The target is porphobilinogen synthase.

Target sequence: MFNFPNTRLRRRRSSKWVRNLTSENSLSVNDLVLPLFVHDREETTEPISGLPGVKCYSIDGLVSIVKEAKDLGINAVAIFPVVDSKLKSENAEEAYNSDNLICRAICAVKLKVPEIGIIADVALDPYTIHGHDGILKDNQMDVENDETISVLCKQAFALAKAGCDIVAPSDMMDGRIGRIRKSLDDNNFQDVLILSYAVKYCSSFYAPFRQVVGHVGYHIL

Starting minibinder sequence: SDSEELRAAIKFLFADPDDPDSDGIPDIFVIADGKFYVATRKGNIITVYQITKDGLELVAIIELN

Here is the predicted structure of the unmutated complex.
């Protein structure tokens, strides 16, 4: 396991003015959103290819780490499923399967740590065989917009039903957000929030993780 | 080693050759040996905190080149 980070670098003696200069002063544990990866295998933790030092948890391991995070004062986690390639498809059906990995993880976490806020992506690239964030038309080049929005709404519904508190559409186009909002409201999930890019706290860590979550690599359009 | 792996992960997650002066560079979380860390970057300075029940404790300052 990792040793303390300062084993090689000389630790600078922190003075009050240095800490004030290099910190945001408003940074509090209560404002943090902890990103966590989950897998559907037996090992409590596994490394993630392409992300040195980042661990992926079994569902039981995830629950354990979320309990620890809450005890430290962290109020919200963002959970990212590492989807088995065998579950990817042309039409992303796994995205709205109520028994998929992320839905089971959310349910397990809410059962054991009901006070934690849970954020999950509404995005199709983890579930398509081409890695595109939309359902492709017959020409395999263009996104089928109406089908893509329909699947995103089903995904958001499945996440909400599993107990998700905040859904985060990766595409911030107003048309998609409005359709997801209407779908959730029509199904009595008015209390489920939608995270937009204007709430930047979570979006900052998202870019380094895209290579892990949804990359297929050969579907460049 | 684990220490080298953690250092490599921090450098990888903060490496953005297209935006070296961004004020919005993300917070990076590391969980190692049962301890929770968060790192922030402002310019070339990365500040590493341990997350404890008493709040954030400064544990390292790393200067990038």

All structures and outcomes here come from computation, not from experiment.

## Trial 1: Y37K and V59A

The binder's Tyr37, in strand 2, has no steady contact with the target, while its Val59, in strand 4, rests against target Phe4. Do Y37K and V59A reduce binding?

Prediction: Yes, they reduce it, and the starting design stays. The variant cannot be placed reliably on the target. The smaller alanine may give up the Phe4 contact, but either substitution could be responsible.

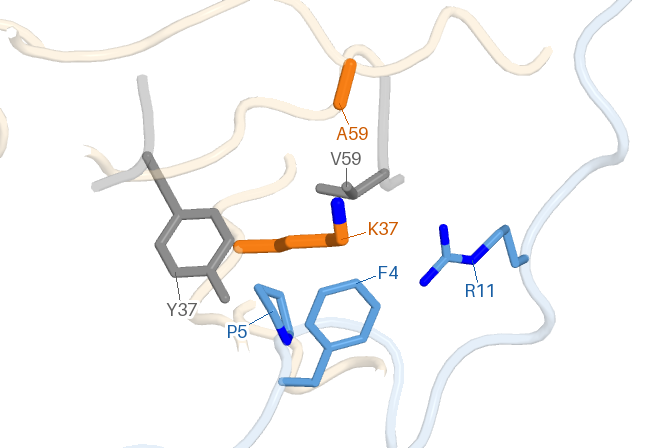
V59A and Y37K are overlaid on the earlier pose, with old side chains gray, new ones orange, and target Phe4, Pro5 and Arg11 blue. Each close-up shows one of several predicted models, with close polar atoms joined by dashes; the text goes by what most predictions agree on, which may be fewer bonds.

## Trial 2: F36M

Phe36, in the binder's strand 2, nestles among target Leu34, Ile65, Glu68, Ala69 and Leu72. For binding, is F36M an upgrade or a downgrade?

Prediction: A downgrade, so Phe36 stays. No dependable pose emerges. Methionine is hydrophobic too, but its flexible chain probably fills this largely nonpolar site less well than a flat, rigid ring.

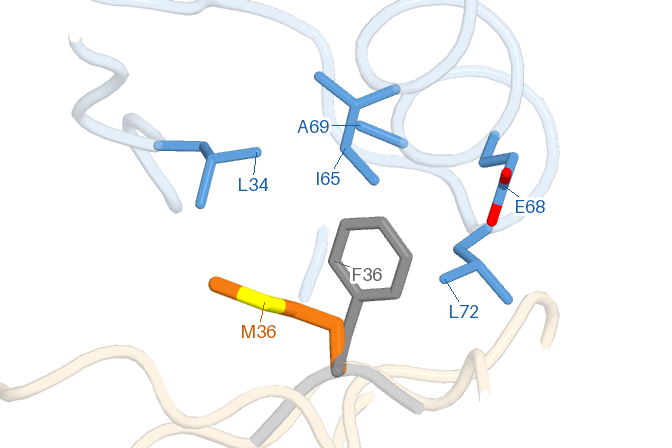
F36M is overlaid on the earlier pose among target Leu34, Ile65, Glu68, Ala69 and Leu72.

## Trial 3: E5S, L13A and D33S

In the binder's helix, Glu5 has no steady partner and Leu13 grazes target Leu51 and Pro208. Its loop residue Asp33 lies against target Met1. Would a variant with E5S, L13A and D33S be preferred over the best design so far?

Prediction: No, the starting design binds better and is kept. The variant's pose is uncertain. Serine may weaken the helix, and shorter side chains may lose contact, but the effects cannot be separated.

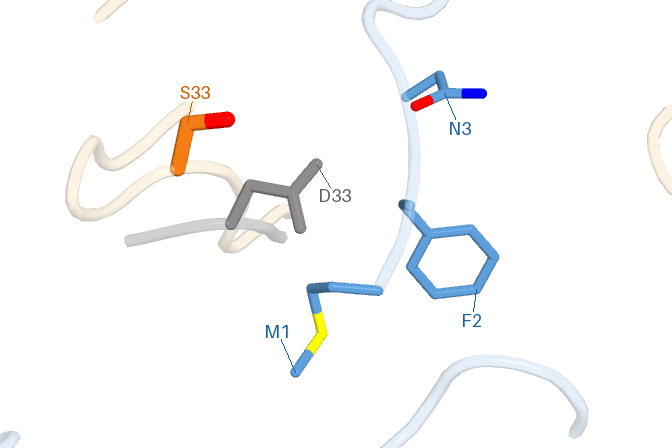
D33S is overlaid on the earlier pose beside target Met1, Phe2 and Asn3.

## Trial 4: L58M

Leu58, in the binder's strand 4, only brushes target Arg19. Which direction does binding move with L58M?

Prediction: It stays roughly flat, and the substitution is not kept. Exchanging similar hydrophobic side chains at a marginal contact may matter little, though the variant's placement is too doubtful to confirm this.

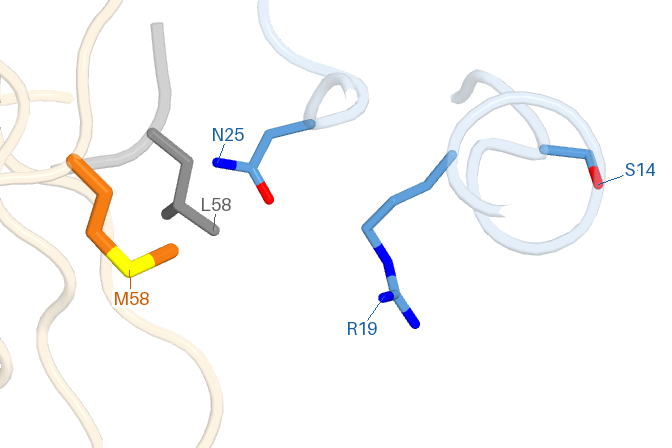
L58M is shown with target Ser14, Arg19 and Asn25.

## Trial 5: F36H

The binder's Phe36 contacts target Leu34 and the helical residues Ile65, Glu68, Ala69 and Leu72. Does F36H disrupt association with the target?

Prediction: Yes, association is disrupted, and Phe36 remains. The new contacts cannot be read with confidence. Histidine retains a ring, but a smaller, more polar one that likely suits these neighbours poorly.

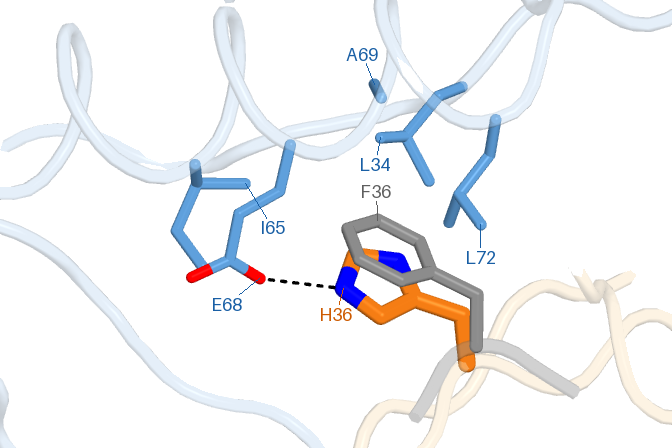
F36H appears among target Leu34, Ile65, Glu68, Ala69 and Leu72.

## Trial 6: D33N, F36Y and E63F

On the binder, Asp33 meets target Met1, Phe36 occupies its nonpolar site, and Glu63 in strand 4 makes no lasting contact. Would D33N, F36Y and E63F together be a gain or a loss for binding?

Prediction: A loss, so all three are dropped. There is no trustworthy pose to inspect. Burying tyrosine's hydroxyl could be costly, although the other substitutions may also contribute.

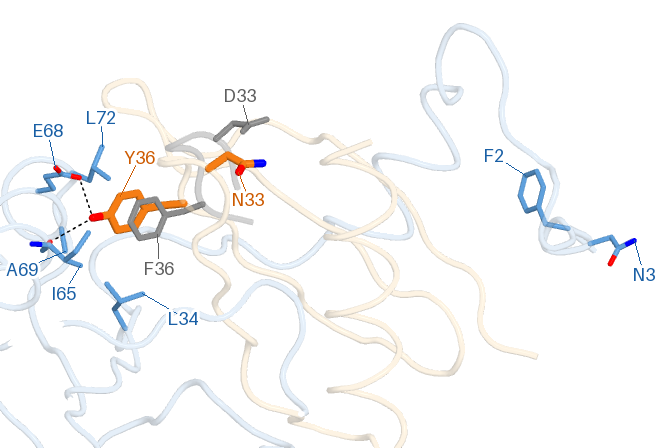
F36Y and D33N are shown with target residues including Phe2, Asn3, Leu34, Ile65 and Leu72.

## Trial 7: P17I

Pro17 sits at the end of the binder's helix, without steady target contact. Does P17I reduce binding?

Prediction: No, it increases it, and this variant becomes the best design so far. The pose shifts, yet Ile17 has no steady partner either, so its contacts do not explain the gain. Removing proline's backbone constraint may let the helix and following loop settle differently.

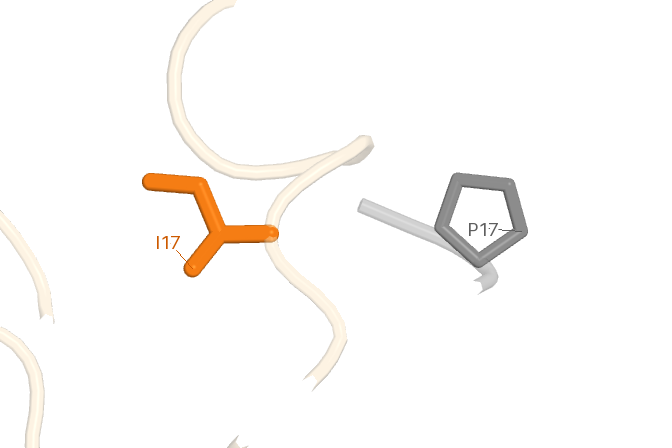
P17I is shown with the old binder overlaid on the new pose and no target residue near enough to draw.

## Trial 8: I28V and F29H

In the binder's strand 1, Ile28 makes no regular target contact, while Phe29 lies across target Leu32, Val33, Leu34 and Pro35. Is the variant with I28V and F29H an upgrade or a downgrade for binding?

Prediction: An upgrade, and both substitutions carry forward. The binder repositions, with Val28 still lacking a partner. His29 keeps the packing against target Leu32, Leu34 and Pro35 and hydrogen-bonds to the backbone of Val33. A ring with polar nitrogens plausibly suits a stretch offering both nonpolar side chains and accessible backbone, but this trial does not isolate its effect.

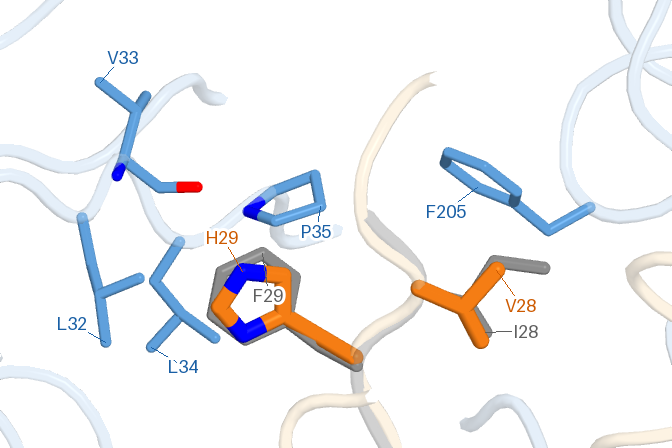
F29H and I28V appear with target Leu32 to Pro35 and Phe205, the old binder overlaid on the new pose.

## Trial 9: D18G and G24D

Neither Asp18 nor Gly24, in the loop after the binder's helix, touches the target consistently. Would a variant with D18G and G24D be preferred over the best design so far?

Prediction: Yes, it binds better, and both are kept. The pose changes, but neither new residue gains a steady contact. The benefit may be indirect, since relocating a glycine and a negative charge can reshape a loop.

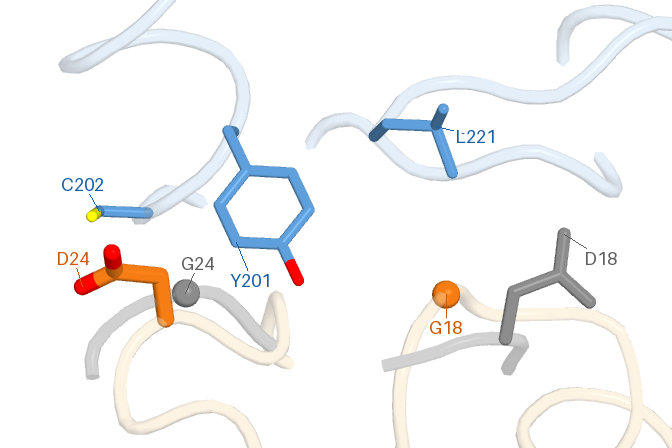
G24D and D18G appear with target Tyr201, Cys202 and Leu221, the old binder overlaid on the new pose.

## Trial 10: A9N

Ala9, in the binder's helix, now just reaches target Pro52 and Gly53. Which direction does binding move with A9N?

Prediction: Upward, and Asn9 joins the best design so far. In an adjusted pose, it sits snugly against both target residues. The longer side chain probably closes a gap to this loop.

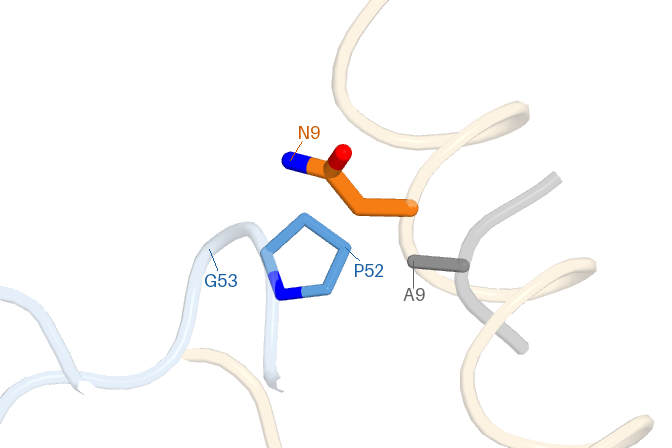
A9N is shown beside target Pro52 and Gly53.

## Trial 11: D19E and P26I

The binder's loop residues Asp19 and Pro26 have no stable target contacts at this stage. Do D19E and P26I disrupt association?

Prediction: Yes, association is disrupted, and neither is kept. The binder shifts, with Glu19 still unengaged and Ile26 skimming target Tyr201. That light touch does not explain the loss. Proline may have helped shape the approach to strand 1.

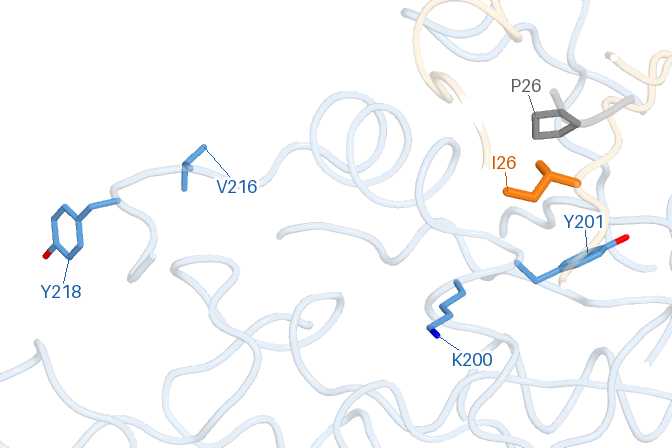
P26I is shown with target Lys200, Tyr201, Val216 and Tyr218.

## Trial 12: F36L

The binder's Phe36 still sits among target Leu34, Ile65, Glu68, Ala69 and Leu72. Would F36L be a gain or a loss for binding?

Prediction: A large loss, so Phe36 is retained. The variant finds no convincing pose. Together with the methionine and histidine results, this suggests that neither hydrophobicity nor a ring is enough alone, and that the site favors phenylalanine's broad, nonpolar face.

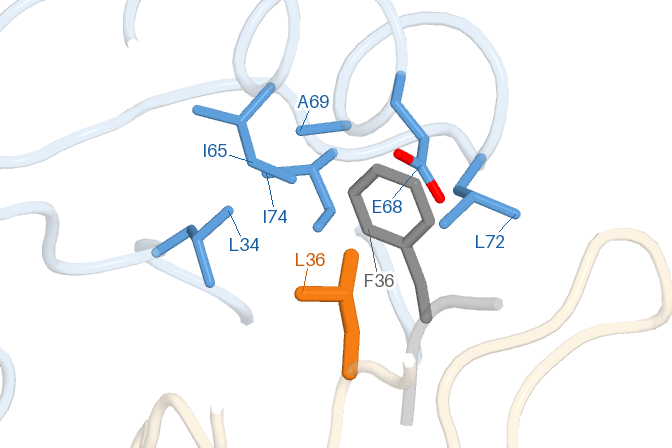
F36L appears among target Leu34, Ile65, Glu68, Ala69, Leu72 and Ile74.

## Trial 13: L13F, H29F and V30I

The binder's Leu13 now rests on target Val54. In strand 1, its His29 contacts target Leu32, Leu34 and Pro35 and hydrogen-bonds to Val33, while its Val30 grazes target Gly53. Do L13F, H29F and V30I reduce binding?

Prediction: Yes, they reduce it greatly, and all are discarded. Phe13 reaches target Leu51 as well as Val54, Phe29 covers target Leu32 to Pro35 without the hydrogen bond, and Ile30 has no steady contact. The pose moves, and binder Ile51 loses its packing with target Leu72. Three bulkier side chains may together unseat the binder, though none can be blamed individually.

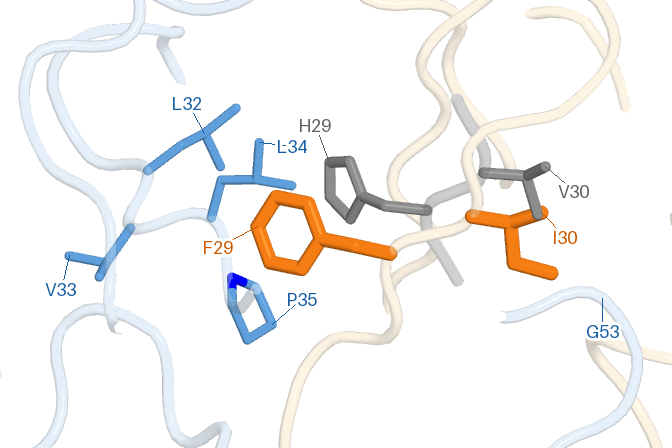
H29F and V30I are shown with target Leu32 to Pro35 and Gly53.

## Trial 14: D16L, D24E and D27R

The binder's Asp16, in the helix, and Asp24, in the loop, lack steady partners. Its Asp27, in strand 1, lightly touches target Leu27 and Leu32. For binding, are D16L, D24E and D27R an upgrade or a downgrade?

Prediction: An upgrade, and all three carry forward. In the shifted pose, Leu16 brushes target Gly50 and Leu51, Glu24 grazes target Tyr201, and Arg27 hydrogen-bonds to the backbone of target Asp31. Arginine is a long hydrogen-bond donor, and its positive charge may suit that acidic neighbour better than aspartate did. The credit, however, belongs to the set.

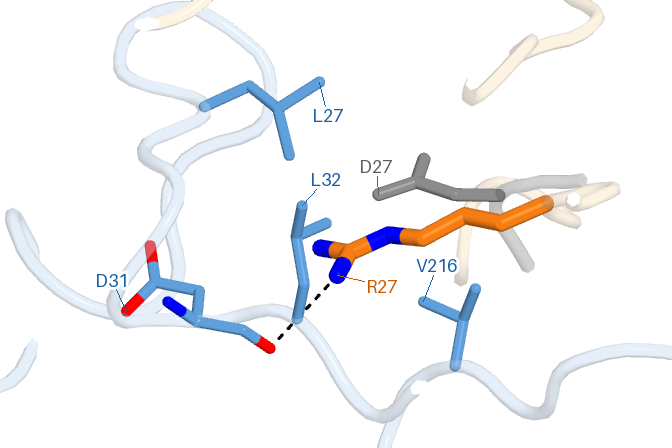
D27R is shown with target Leu27, Asp31, Leu32 and Val216.

## Trial 15: N9A and I25E

The binder's Asn9 lies against target Pro52, and its loop residue Ile25 just reaches target Tyr201. Would a variant with N9A and I25E be preferred for engaging the target?

Prediction: No, the best design so far binds better and stays. As the pose shifts, Ala9 still meets Pro52, Glu25 loses the Tyr201 contact, and binder Arg27 gains packing against target Leu27. The decline fits the earlier advantage of asparagine over alanine, but I25E could also contribute.

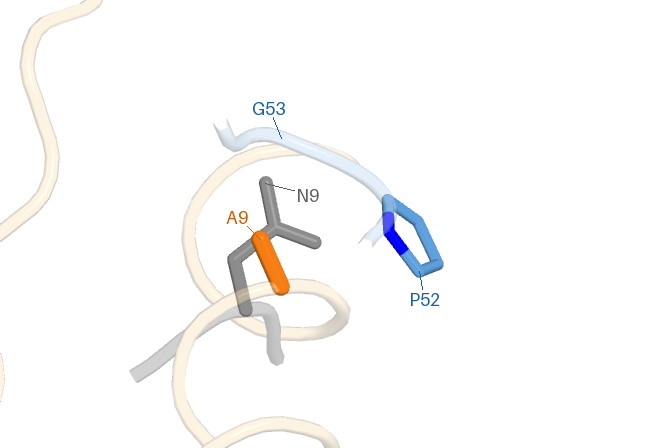
N9A is shown beside target Pro52 and Gly53.

## Trial 16: F12S, P20G and E24D

Phe12, in the binder's helix, leans on target Pro52. In the binder's loop, Pro20 has no steady partner and Glu24 skims target Tyr201. Which direction does binding move with F12S, P20G and E24D?

Prediction: Essentially nowhere, so none is adopted. Ser12 only brushes Pro52, Gly20 remains unengaged, and Asp24 settles against target Lys200. Elsewhere, binder Asn9 gains packing with target Gly53, while binder Ile31 loses it with target Leu34. These gains and losses may cancel.

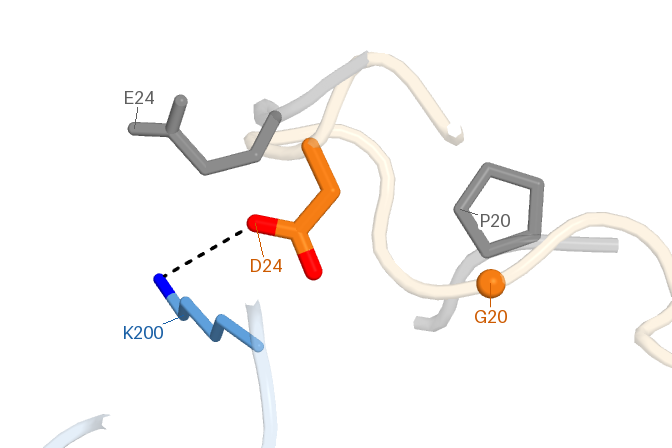
E24D and P20G appear with target Lys200, the old binder overlaid on the new pose.

## Trial 17: H29F

The binder's His29 lies against target Leu32, Leu34 and Pro35 and hydrogen-bonds to the Val33 backbone. Does H29F alone disrupt association?

Prediction: No, association is about the same, and His29 stays. Phe29 preserves the packing in a shifted pose, although the bond to Val33 disappears, as does that between binder Arg27 and target Asp31. Neither bond seems essential here, perhaps because a more hydrophobic ring compensates. The large loss in trial 13 therefore probably involved the other substitutions or that design's different background.

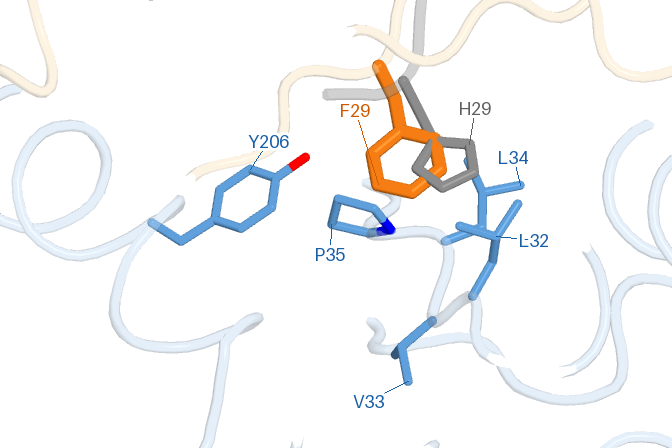
H29F is shown with target Leu32 to Pro35 and Tyr206.

## What this target wants

The best design overall comes from trial 14 and is predicted to bind far better than the start, with a confidently modelled interface. It carries A9N, D16L, P17I, D18G, G24E (by way of aspartate), D27R, I28V and F29H.

Final sequence: SDSEELRANIKFLFALIGDPDSDEIPRVHVIADGKFYVATRKGNIITVYQITKDGLELVAIIELN

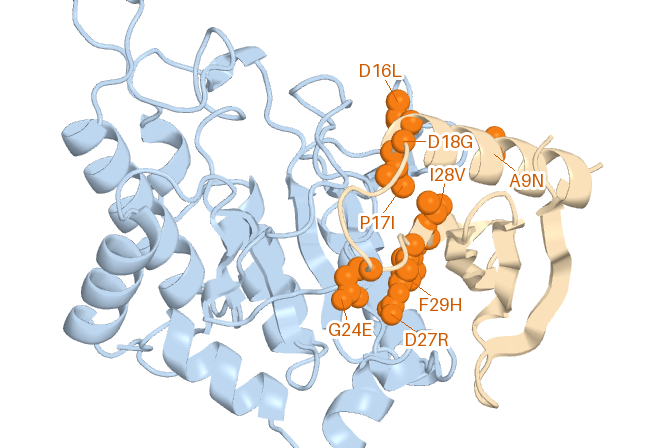
The final complex shows the target in pale blue and the binder in pale orange, with side chains that differ from the start as orange spheres.

The predictions favor a largely hydrophobic sheet face anchored by binder Phe36, set against target Leu34 and the helix spanning Ile65 to Leu72. Around it, binder Ile31 meets target Leu34 and Ile65, while binder Val38, Tyr49, Ile51 and Leu56 together cover target Leu27, Val29, Leu32, Leu72 and Ile74. Binder Lys42 adds a contact with target Glu24. These supporting positions were never varied, so their preferences are untested.

At binder position 29, the predictions accept either histidine or phenylalanine as a ring over target Leu32, Leu34 and Pro35. Along the binder's helix, they favor asparagine over alanine at position 9, which joins Phe12 against target Pro52, while Leu13 covers target Val54. They also favor isoleucine over proline at position 17, despite its lack of steady contact. Leu16, Gly18, Glu24, Arg27 and Val28 in the binder are supported only as parts of combinations.

Above all, the predictions argue against replacing Phe36, whether with a nonaromatic hydrophobic side chain or a more polar ring. They also disfavor enlarging binder positions 13, 29 and 30 together, and suggest caution with Ile25 and Pro26, each of which was replaced only in a pair predicted to bind worse.